Scientist: This site on a DUF1493 family protein from Duganella mixes greasy helical side chains with lysines, an arginine and a glutamate. How does a nanobody cover the grease while satisfying the charges?

The target is: MKNYIWNELENFVRKEVGVFPAKILKRDTSLEDDLDVTGDDSDIFMEKFFGHFQVNVGDFDIDRYFSGEGGGLLGMLTKAILLKNAGKPNKIPLTLGMLEKAIVLKIWDTKQIESGI

The starting nanobody is: QVQLVESGGGLVQAGGSLRLSCAASGFTSEPFAMAWYRQAPGKEREWVAAIIPKDGSTRYADSVKGRFTISRDNAKNTVYLQMNSLKPEDTAVYYCNVARYDESGDLELYWGQGTQVTVSA

Predicted complex (target, then binder):
Amino acid sequence: MKNYIWNELENFVRKEVGVFPAKILKRDTSLEDDLDVTGDDSDIFMEKFFGHFQVNVGDFDIDRYFSGEGGGLLGMLTKAILLKNAGKPNKIPLTLGMLEKAIVLKIWDTKQIESGI
Amino acid sequence: QVQLVESGGGLVQAGGSLRLSCAASGFTSEPFAMAWYRQAPGKEREWVAAIIPKDGSTRYADSVKGRFTISRDNAKNTVYLQMNSLKPEDTAVYYCNVARYDESGDLELYWGQGTQVTVSA
């Protein structure tokens, strides 16, 4: 086994997200964009992630990586009203590779985790 | 060729101290993280402490905070674990671990062979 951390992370993600068995998970797979982890699910996923892997929350800022919690009808209406924000570049994809780094570091350290992405 | 060589283990009475060393050689780039793990008989390997070479920051498992100190010789990829106020519960094989990302962005984990620490009552 080349990397047991990746295997444990992949197993965790498949279980918590309910990923189809045939879907290939890679380090550049995004939680929100590729796996549809949004809204309240993003909060729950991250809480479970930090607990399961015993990773200190550190400087983690959920709003840096995920769309707001109002992603339902209200969120869609807000987005439609603010049309000039349609291309708003204020979200960084949270990828599985970043989760892997956090497990290695034992803490969410934004500078280290986002380095080389 | 990558090599991790641990030393400094041994037998010590409770309340005593030991200093472990891990000499890391053969790396072509600075490690992403360096750490100590331990494994007691019949238990799974558990993380003890880590140091991040880039900024020198350190982290410790709750069971060793205030008693153990991880440090690094910046010039030589050598990592140390100073273990003070040792308890019988600290008895384990201690492993050095180095995590490195290669040029392709893949994580590589390297392990030493381990050094035995035995703490007698």
């Amino acid at each position: 086994m080349k990397n047991y951390i990746w295997n444990e992370l992949e197993n965790f993600v498949r279980k918590e997200v309910g990923v189809f068995p045939a879907k290939i998970l890679k380090r550049d797979t995004s939680l929100e964009d590729d796996l549809d982890v949004t809204g309240d699910d993003s909060d729950i996923f991250m809480e479970k992630f930090f607990g399961h892997f015993q990773v200190n929350v550190g400087d983690f800022d959920i709003d840096r990586y995920f769309s707001g919690e109002g992603g339902g009808l209200l969120g869609m209406l807000t987005k439609a009203i603010l049309l000039k924000n349609a291309g708003k570049p204020n979200k960084i994809p949270l990828t599985l590779g970043m989760l892997e780094k956090a497990i290695v570091l034992k803490i969410w350290d934004t500078k280290q985790i986002e380095s080389g992405i | 060729q990558v090599q991790l060589v641990e030393s400094g283990g041994g037998l010590v009475q409770a309340g005593g101290s030991l200093r472990l060393s891990c000499a890391a050689s053969g790396f072509t780039s600075e490690p992403f993280a360096m750490a100590w793990y331990r494994q007691a008989p019949g238990k799974e390997r558990e993380w003890v402490a880590a140091i991040i070479p880039k900024d020198g920051s350190t982290r410790y498992a709750d069971s060793v905070k205030g008693r153990f100190t991880i440090s690094r010789d910046n010039a030589k990829n050598t990592v140390y674990l100073q273990m003070n106020s040792l308890k019988p519960e600290d008895t384990a094989v201690y492993y050095c671990n180095v995590a490195r990302y290669d040029e392709s962005g893949d994580l590589e984990l390297y392990w030493g062979q381990g050094t035995q620490v035995t703490v007698s009552a």

Colleague: Every structure and binding change we discuss is computed, not measured. Numbering runs sequentially along each chain, without an antibody scheme.

Scientist: The first mutant has glutamate in place of Asp106 and aspartate in place of both Glu108 and Leu109, all in the binder's CDR3. Asp106 pairs with target Arg27, Glu108 has no steady partner, and Leu109 rests on target Tyr4 and Ile5. Is it predicted to bind better?

Colleague: Yes, predicted binding goes up, and this becomes the parent sequence. Glu106 keeps the salt bridge, Asp108 grazes target Asn3, and Asp109 hydrogen-bonds to the target backbone at Asn3, Tyr4 and Ile5. A carboxylate suits exposed amides where a helix begins, which may explain the gain, though no edit is isolated.

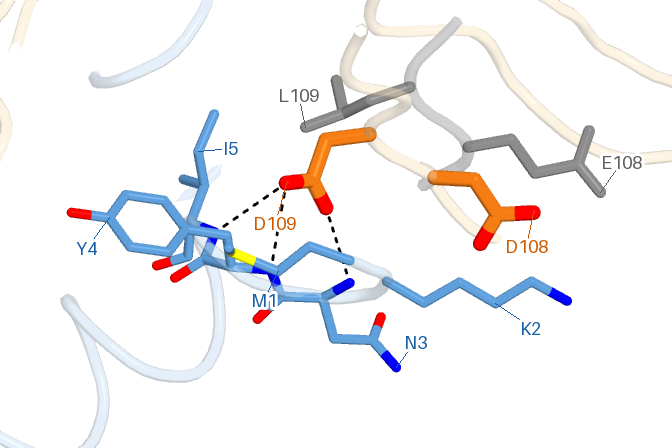
Aspartates replacing binder Leu109 and Glu108 beside target Met1 to Ile5, with old side chains gray, new ones orange and target residues blue. Only one of the repeated predictions is pictured each time, with dashes for its possible hydrogen bonds; some don't hold up in repeat predictions, and the text doesn't count them.

Scientist: Comment on whether valine in place of CDR3's Ala99, which touches target Val104, favours modelled binding.

Colleague: It favours predicted binding, so Val99 joins the parent sequence. It still meets Val104, probably filling the space better. Binder Asp108 also gains a salt bridge to target Lys2, while binder Ala33 and Tyr101 lose some packing.

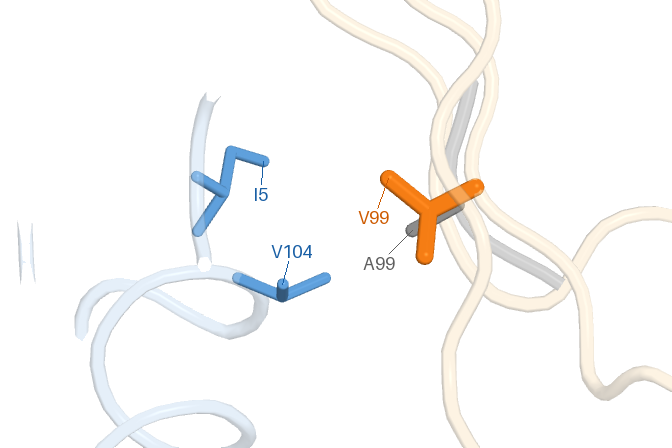
Valine replacing binder Ala99, with target Ile5 and Val104.

Scientist: How does computed binding shift with valine in place of both Ile52 and Asp109, and aspartate in place of Tyr110? Ile52, in CDR2, lies against target Leu105, Asp109 holds the target backbone, and Tyr110 grazes target Lys2.

Colleague: It shifts sharply downward in the prediction, with no reliable pose. Valine's side chain cannot accept Asp109's hydrogen bonds, but any of the edits could be responsible.

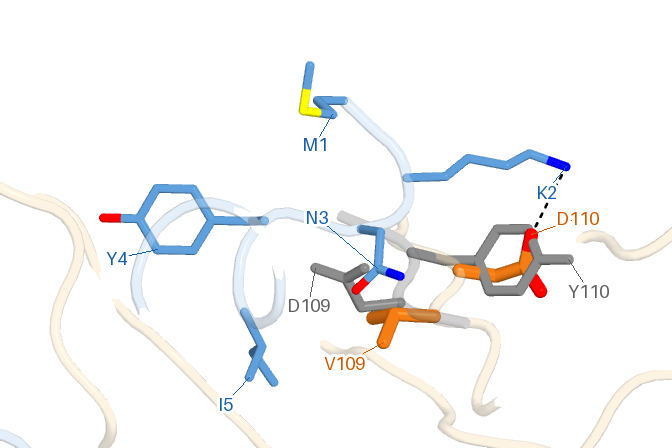
Valine replacing binder Asp109 and aspartate replacing Tyr110, with target Met1 to Ile5.

Scientist: Do glycine in place of Asn97, proline in place of Tyr101 and arginine in place of Glu106 improve modelled binding? On the target, these CDR3 residues respectively brush Ile5, hydrogen-bond to Lys101 and pair with Arg27.

Colleague: No, it is predicted to bind far worse, and its placement is uncertain. Arginine would face another positive charge at Arg27, while glycine and proline might reshape the loop.

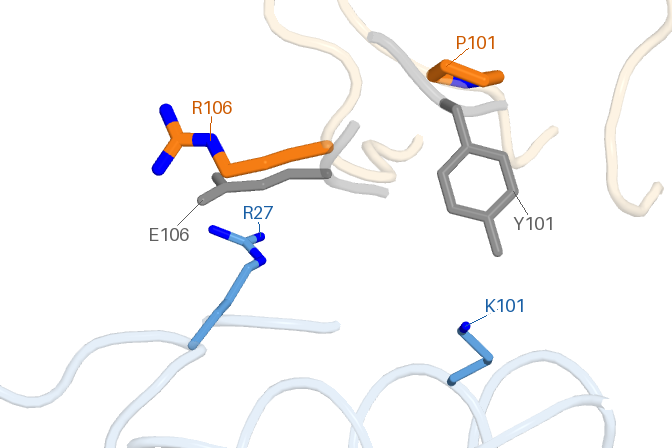
Arginine replacing binder Glu106 and proline replacing Tyr101, overlaid on the parent pose with target Arg27 and Lys101.

Scientist: Does glycine in place of Leu107 favour or disfavour predicted binding? That CDR3 leucine nestles against target Glu100, Lys101 and Val104.

Colleague: It strongly disfavours modelled binding. Gly107 makes a backbone hydrogen bond to target Arg27, but the leucine's packing disappears, as does binder Asp108's salt bridge. New hydrogen bonds elsewhere don't compensate, suggesting that this spot needs nonpolar bulk.

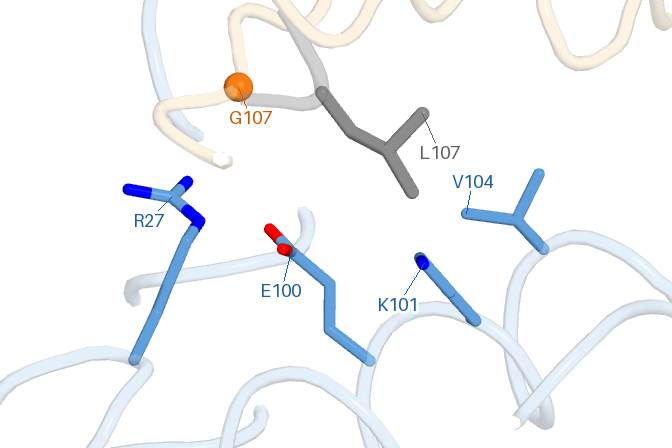
Glycine replacing binder Leu107, with target Arg27, Glu100, Lys101 and Val104.

Scientist: What shift comes with tyrosine in place of Ala33, threonine in place of Asp108 and alanine in place of Asp109? Ala33, in CDR1, skims target Val104, while the aspartates hold target Lys2 and the adjoining backbone.

Colleague: Computed binding falls steeply, and no dependable pose emerges. Removing both carboxylates plausibly releases the target's N-terminus, and tyrosine may crowd Val104.

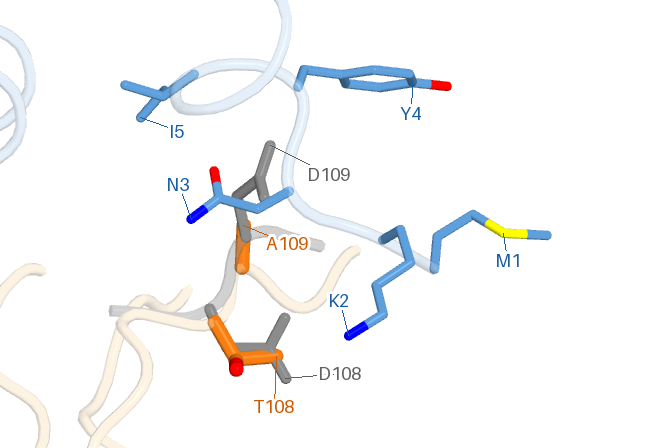
Alanine replacing binder Asp109 and threonine replacing Asp108, with target Met1 to Ile5.

Scientist: At those same positions, does predicted binding improve with valine in place of Ala33, leucine in place of Asp108 and glycine in place of Asp109?

Colleague: No, it is expected to be much weaker. Val33 reaches target Val104, Leu108 lies along target Lys2 to Tyr4, and Gly109 bonds to Asn3 backbone to backbone. Binder Trp111 loses its hydrogen bond to target Met1. The added packing seems a poor substitute for the aspartates' polar grip.

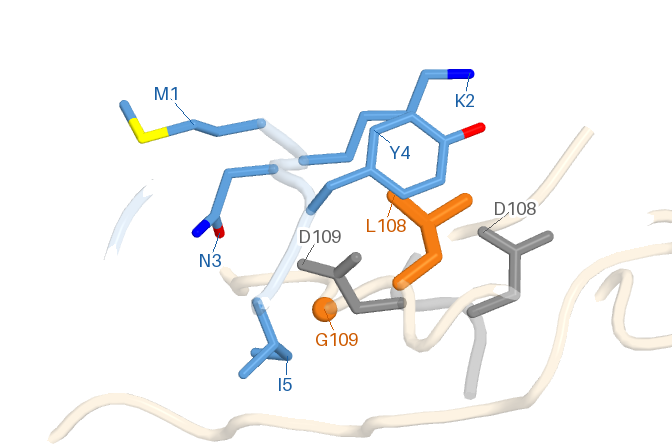
Glycine replacing binder Asp109 and leucine replacing Asp108, with target Met1 to Ile5.

Scientist: Comment on leucine in place of Ala33, glutamine in place of Arg59 and asparagine in place of Tyr110. CDR2's Arg59 leans on target Lys106 and Ile107, and the others lightly touch target Val104 and Lys2.

Colleague: Together they heavily disfavour predicted binding, leaving no trustworthy pose. Glutamine may lack arginine's reach, but the edits cannot be separated.

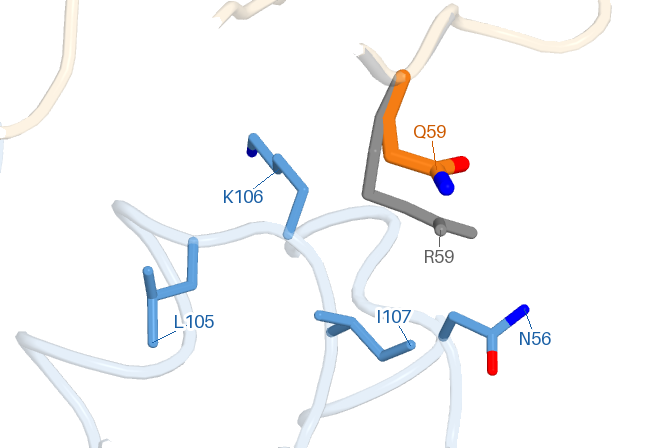
Glutamine replacing binder Arg59, overlaid on the parent pose with target Leu105, Lys106 and Ile107.

Scientist: How does computed binding move with tyrosine in place of both Val99 and Leu107, and tryptophan in place of Glu106? Val99 and Leu107 share target Val104, and Glu106 pairs with target Arg27.

Colleague: It moves far downward in the model. Tyr99 contacts target Ile5, Glu100 and Val104 and hydrogen-bonds to Glu100, but Trp106 has no steady partner and Tyr107 only grazes target Asn3. The rings appear to gain contacts at one position at the expense of the salt bridge and the leucine's fit.

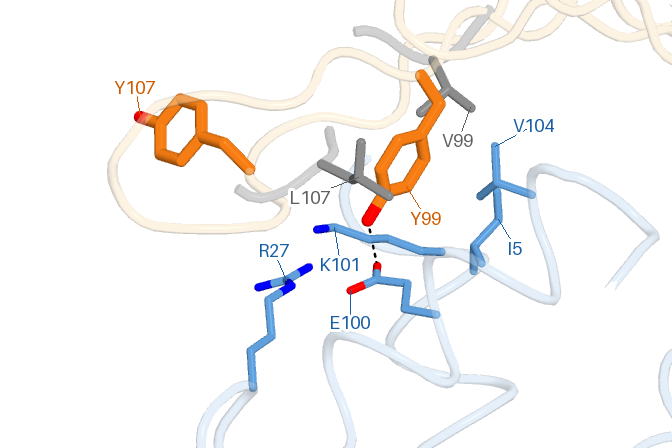
Tyrosines replacing binder Leu107 and Val99, with target Ile5, Arg27, Glu100, Lys101 and Val104.

Scientist: Is leucine in place of Tyr110, which only brushes target Lys2, expected to make a better binder?

Colleague: No, predicted binding is far worse, with no settled pose. So faint a contact doesn't explain that. Perhaps the ring supports CDR3's own shape.

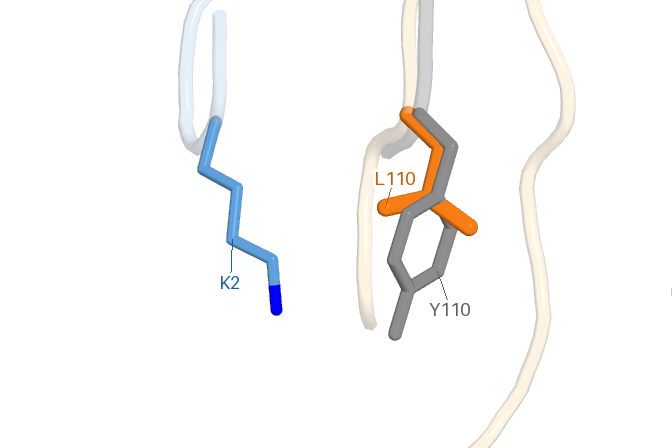
Leucine replacing binder Tyr110, overlaid on the parent pose with target Lys2.

Scientist: Is modelled binding favoured by just threonine in place of Asp108, the partner of target Lys2?

Colleague: It is strongly disfavoured in the prediction, and the pose becomes uncertain. Neutral threonine cannot form the salt bridge, so the charge probably matters. This edit alone could account for the earlier drop in the mutant containing it.

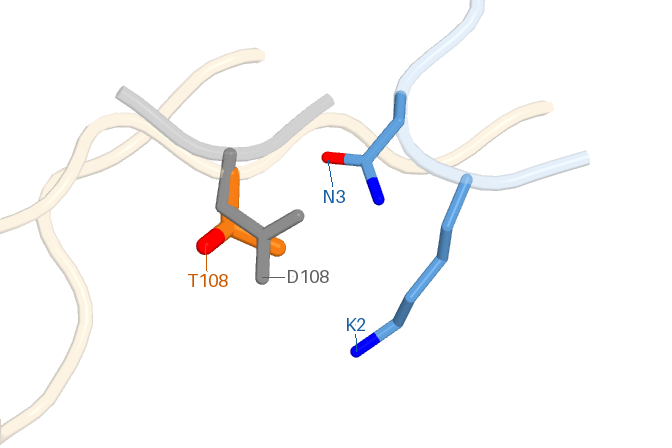
Threonine replacing binder Asp108, overlaid on the parent pose with target Lys2 and Asn3.

Scientist: How does computed binding shift, if at all, with phenylalanine in place of Tyr110, beside target Lys2?

Colleague: Predicted binding hardly shifts, and the parent sequence keeps tyrosine. Phe110 makes no lasting target contact. Set beside the leucine result, this suggests that the aromatic ring matters and the hydroxyl is dispensable.

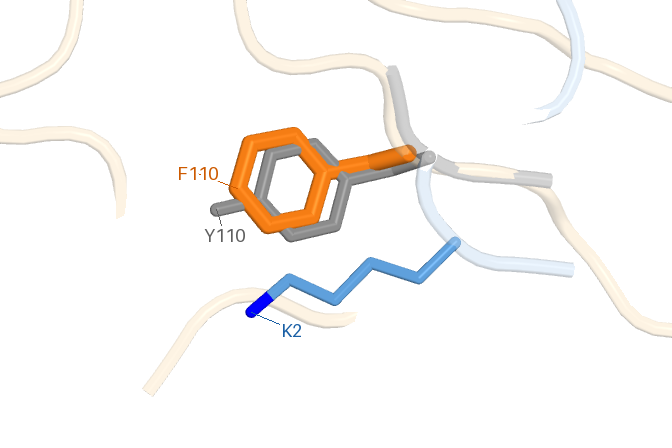
Phenylalanine replacing binder Tyr110, with target Lys2.

Scientist: Is the nanobody predicted to bind better with leucine in place of Phe32, valine in place of Asp109 and glutamate in place of Tyr110? CDR1's Phe32 covers target Lys101, Val104 and Leu105, while the others sit at the target's N-terminus.

Colleague: No, computed binding is much poorer, without a convincing pose. The backbone-binding carboxylate and both rings go at once, and each loss could contribute.

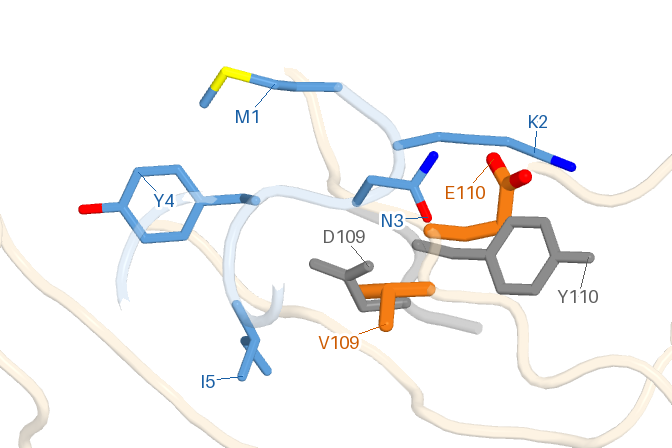
Valine replacing binder Asp109 and glutamate replacing Tyr110, overlaid on the parent pose with target Met1 to Ile5.

Scientist: Comment on tryptophan in place of both Ile52 and Tyr101, with asparagine in place of Leu107. On the target, Ile52 meets Leu105, Tyr101 bonds to Lys101, and Leu107 spans Glu100, Lys101 and Val104.

Colleague: They greatly disfavour modelled binding. Trp52 touches target Leu105 and Lys106, and Trp101 touches Lys101 and Ile117, but Asn107 keeps only Glu100. Binder Asp108 and Trp111 also lose their polar links. As with glycine, giving up the leucine may cost more than the other contacts repay.

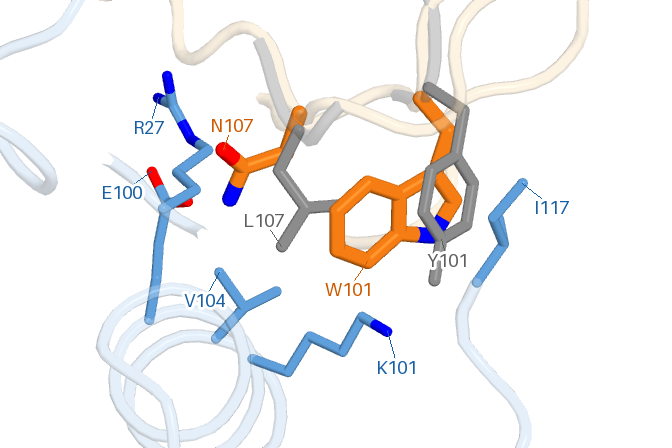
Asparagine replacing binder Leu107 and tryptophan replacing Tyr101, with target Glu100, Lys101, Val104 and Ile117.

Scientist: Which way does modelled binding go with isoleucine in place of both Arg59 and Asp109, and glutamate in place of Asp108? Arg59 rests on target Lys106 and Ile107, and the aspartates grip the target's N-terminus.

Colleague: It goes far down in the prediction, with no clear pose. Glutamate preserves the charge at 108, but isoleucine cannot reproduce Asp109's hydrogen bonds. Losing Arg59 may contribute too.

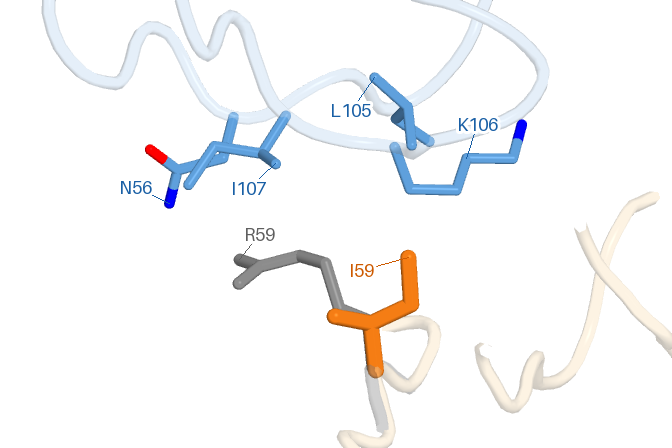
Isoleucine replacing binder Arg59, overlaid on the parent pose with target Leu105, Lys106 and Ile107.

Scientist: Does leucine in place of Val99, against target Val104, strengthen computed binding?

Colleague: No, it is predicted to bind far worse, and no pose is secure. The space seems narrowly sized, with valine fitting better than alanine, and leucine or tyrosine probably too large.

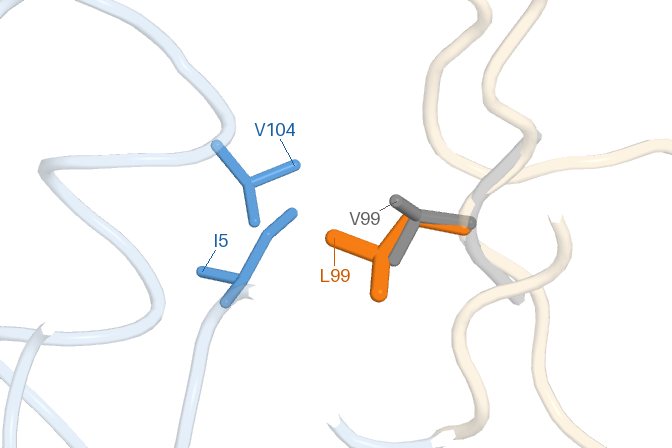
Leucine replacing binder Val99, overlaid on the parent pose with target Ile5 and Val104.

Scientist: Which design is best overall?

Colleague: The parent sequence carrying Val99, Glu106, Asp108 and Asp109. It is predicted to bind far better than the start, with moderate confidence in the interface.

Its sequence is: QVQLVESGGGLVQAGGSLRLSCAASGFTSEPFAMAWYRQAPGKEREWVAAIIPKDGSTRYADSVKGRFTISRDNAKNTVYLQMNSLKPEDTAVYYCNVVRYDESGELDDYWGQGTQVTVSA

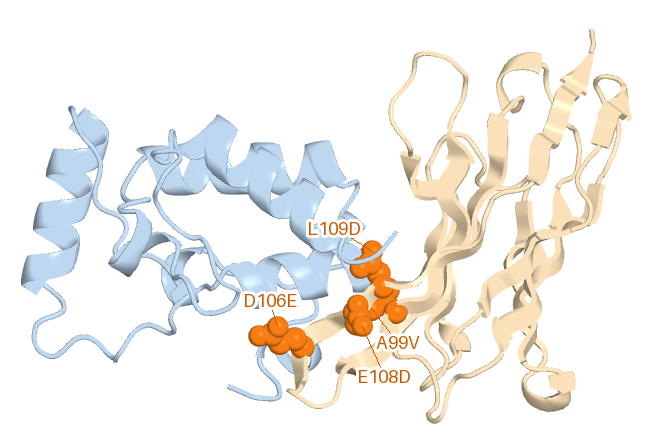
The final complex, with the target pale blue, the binder pale orange and side chains differing from the start as orange spheres.

Scientist: So what does this target want from a binder?

Colleague: The predictions favour nonpolar cover for target Val104 and Leu105, from binder Phe32, Ile52, a compact Val99 and Leu107. They favour acids nearby: Glu106 for target Arg27, Asp108 for target Lys2, and Asp109 for the backbone of Asn3 to Ile5, although the edits at 106 and 109 never appear alone. Binder Arg45 and Trp111 flank the target's N-terminus, Trp47 and Arg59 meet target Lys106, and Tyr101 bonds to target Lys101. Position 110 appears to need an aromatic ring despite scant target contact. The predictions argue against removing those acids, exceeding valine's size at 99, stripping the leucine from 107, or trading well-matched contacts for sheer bulk.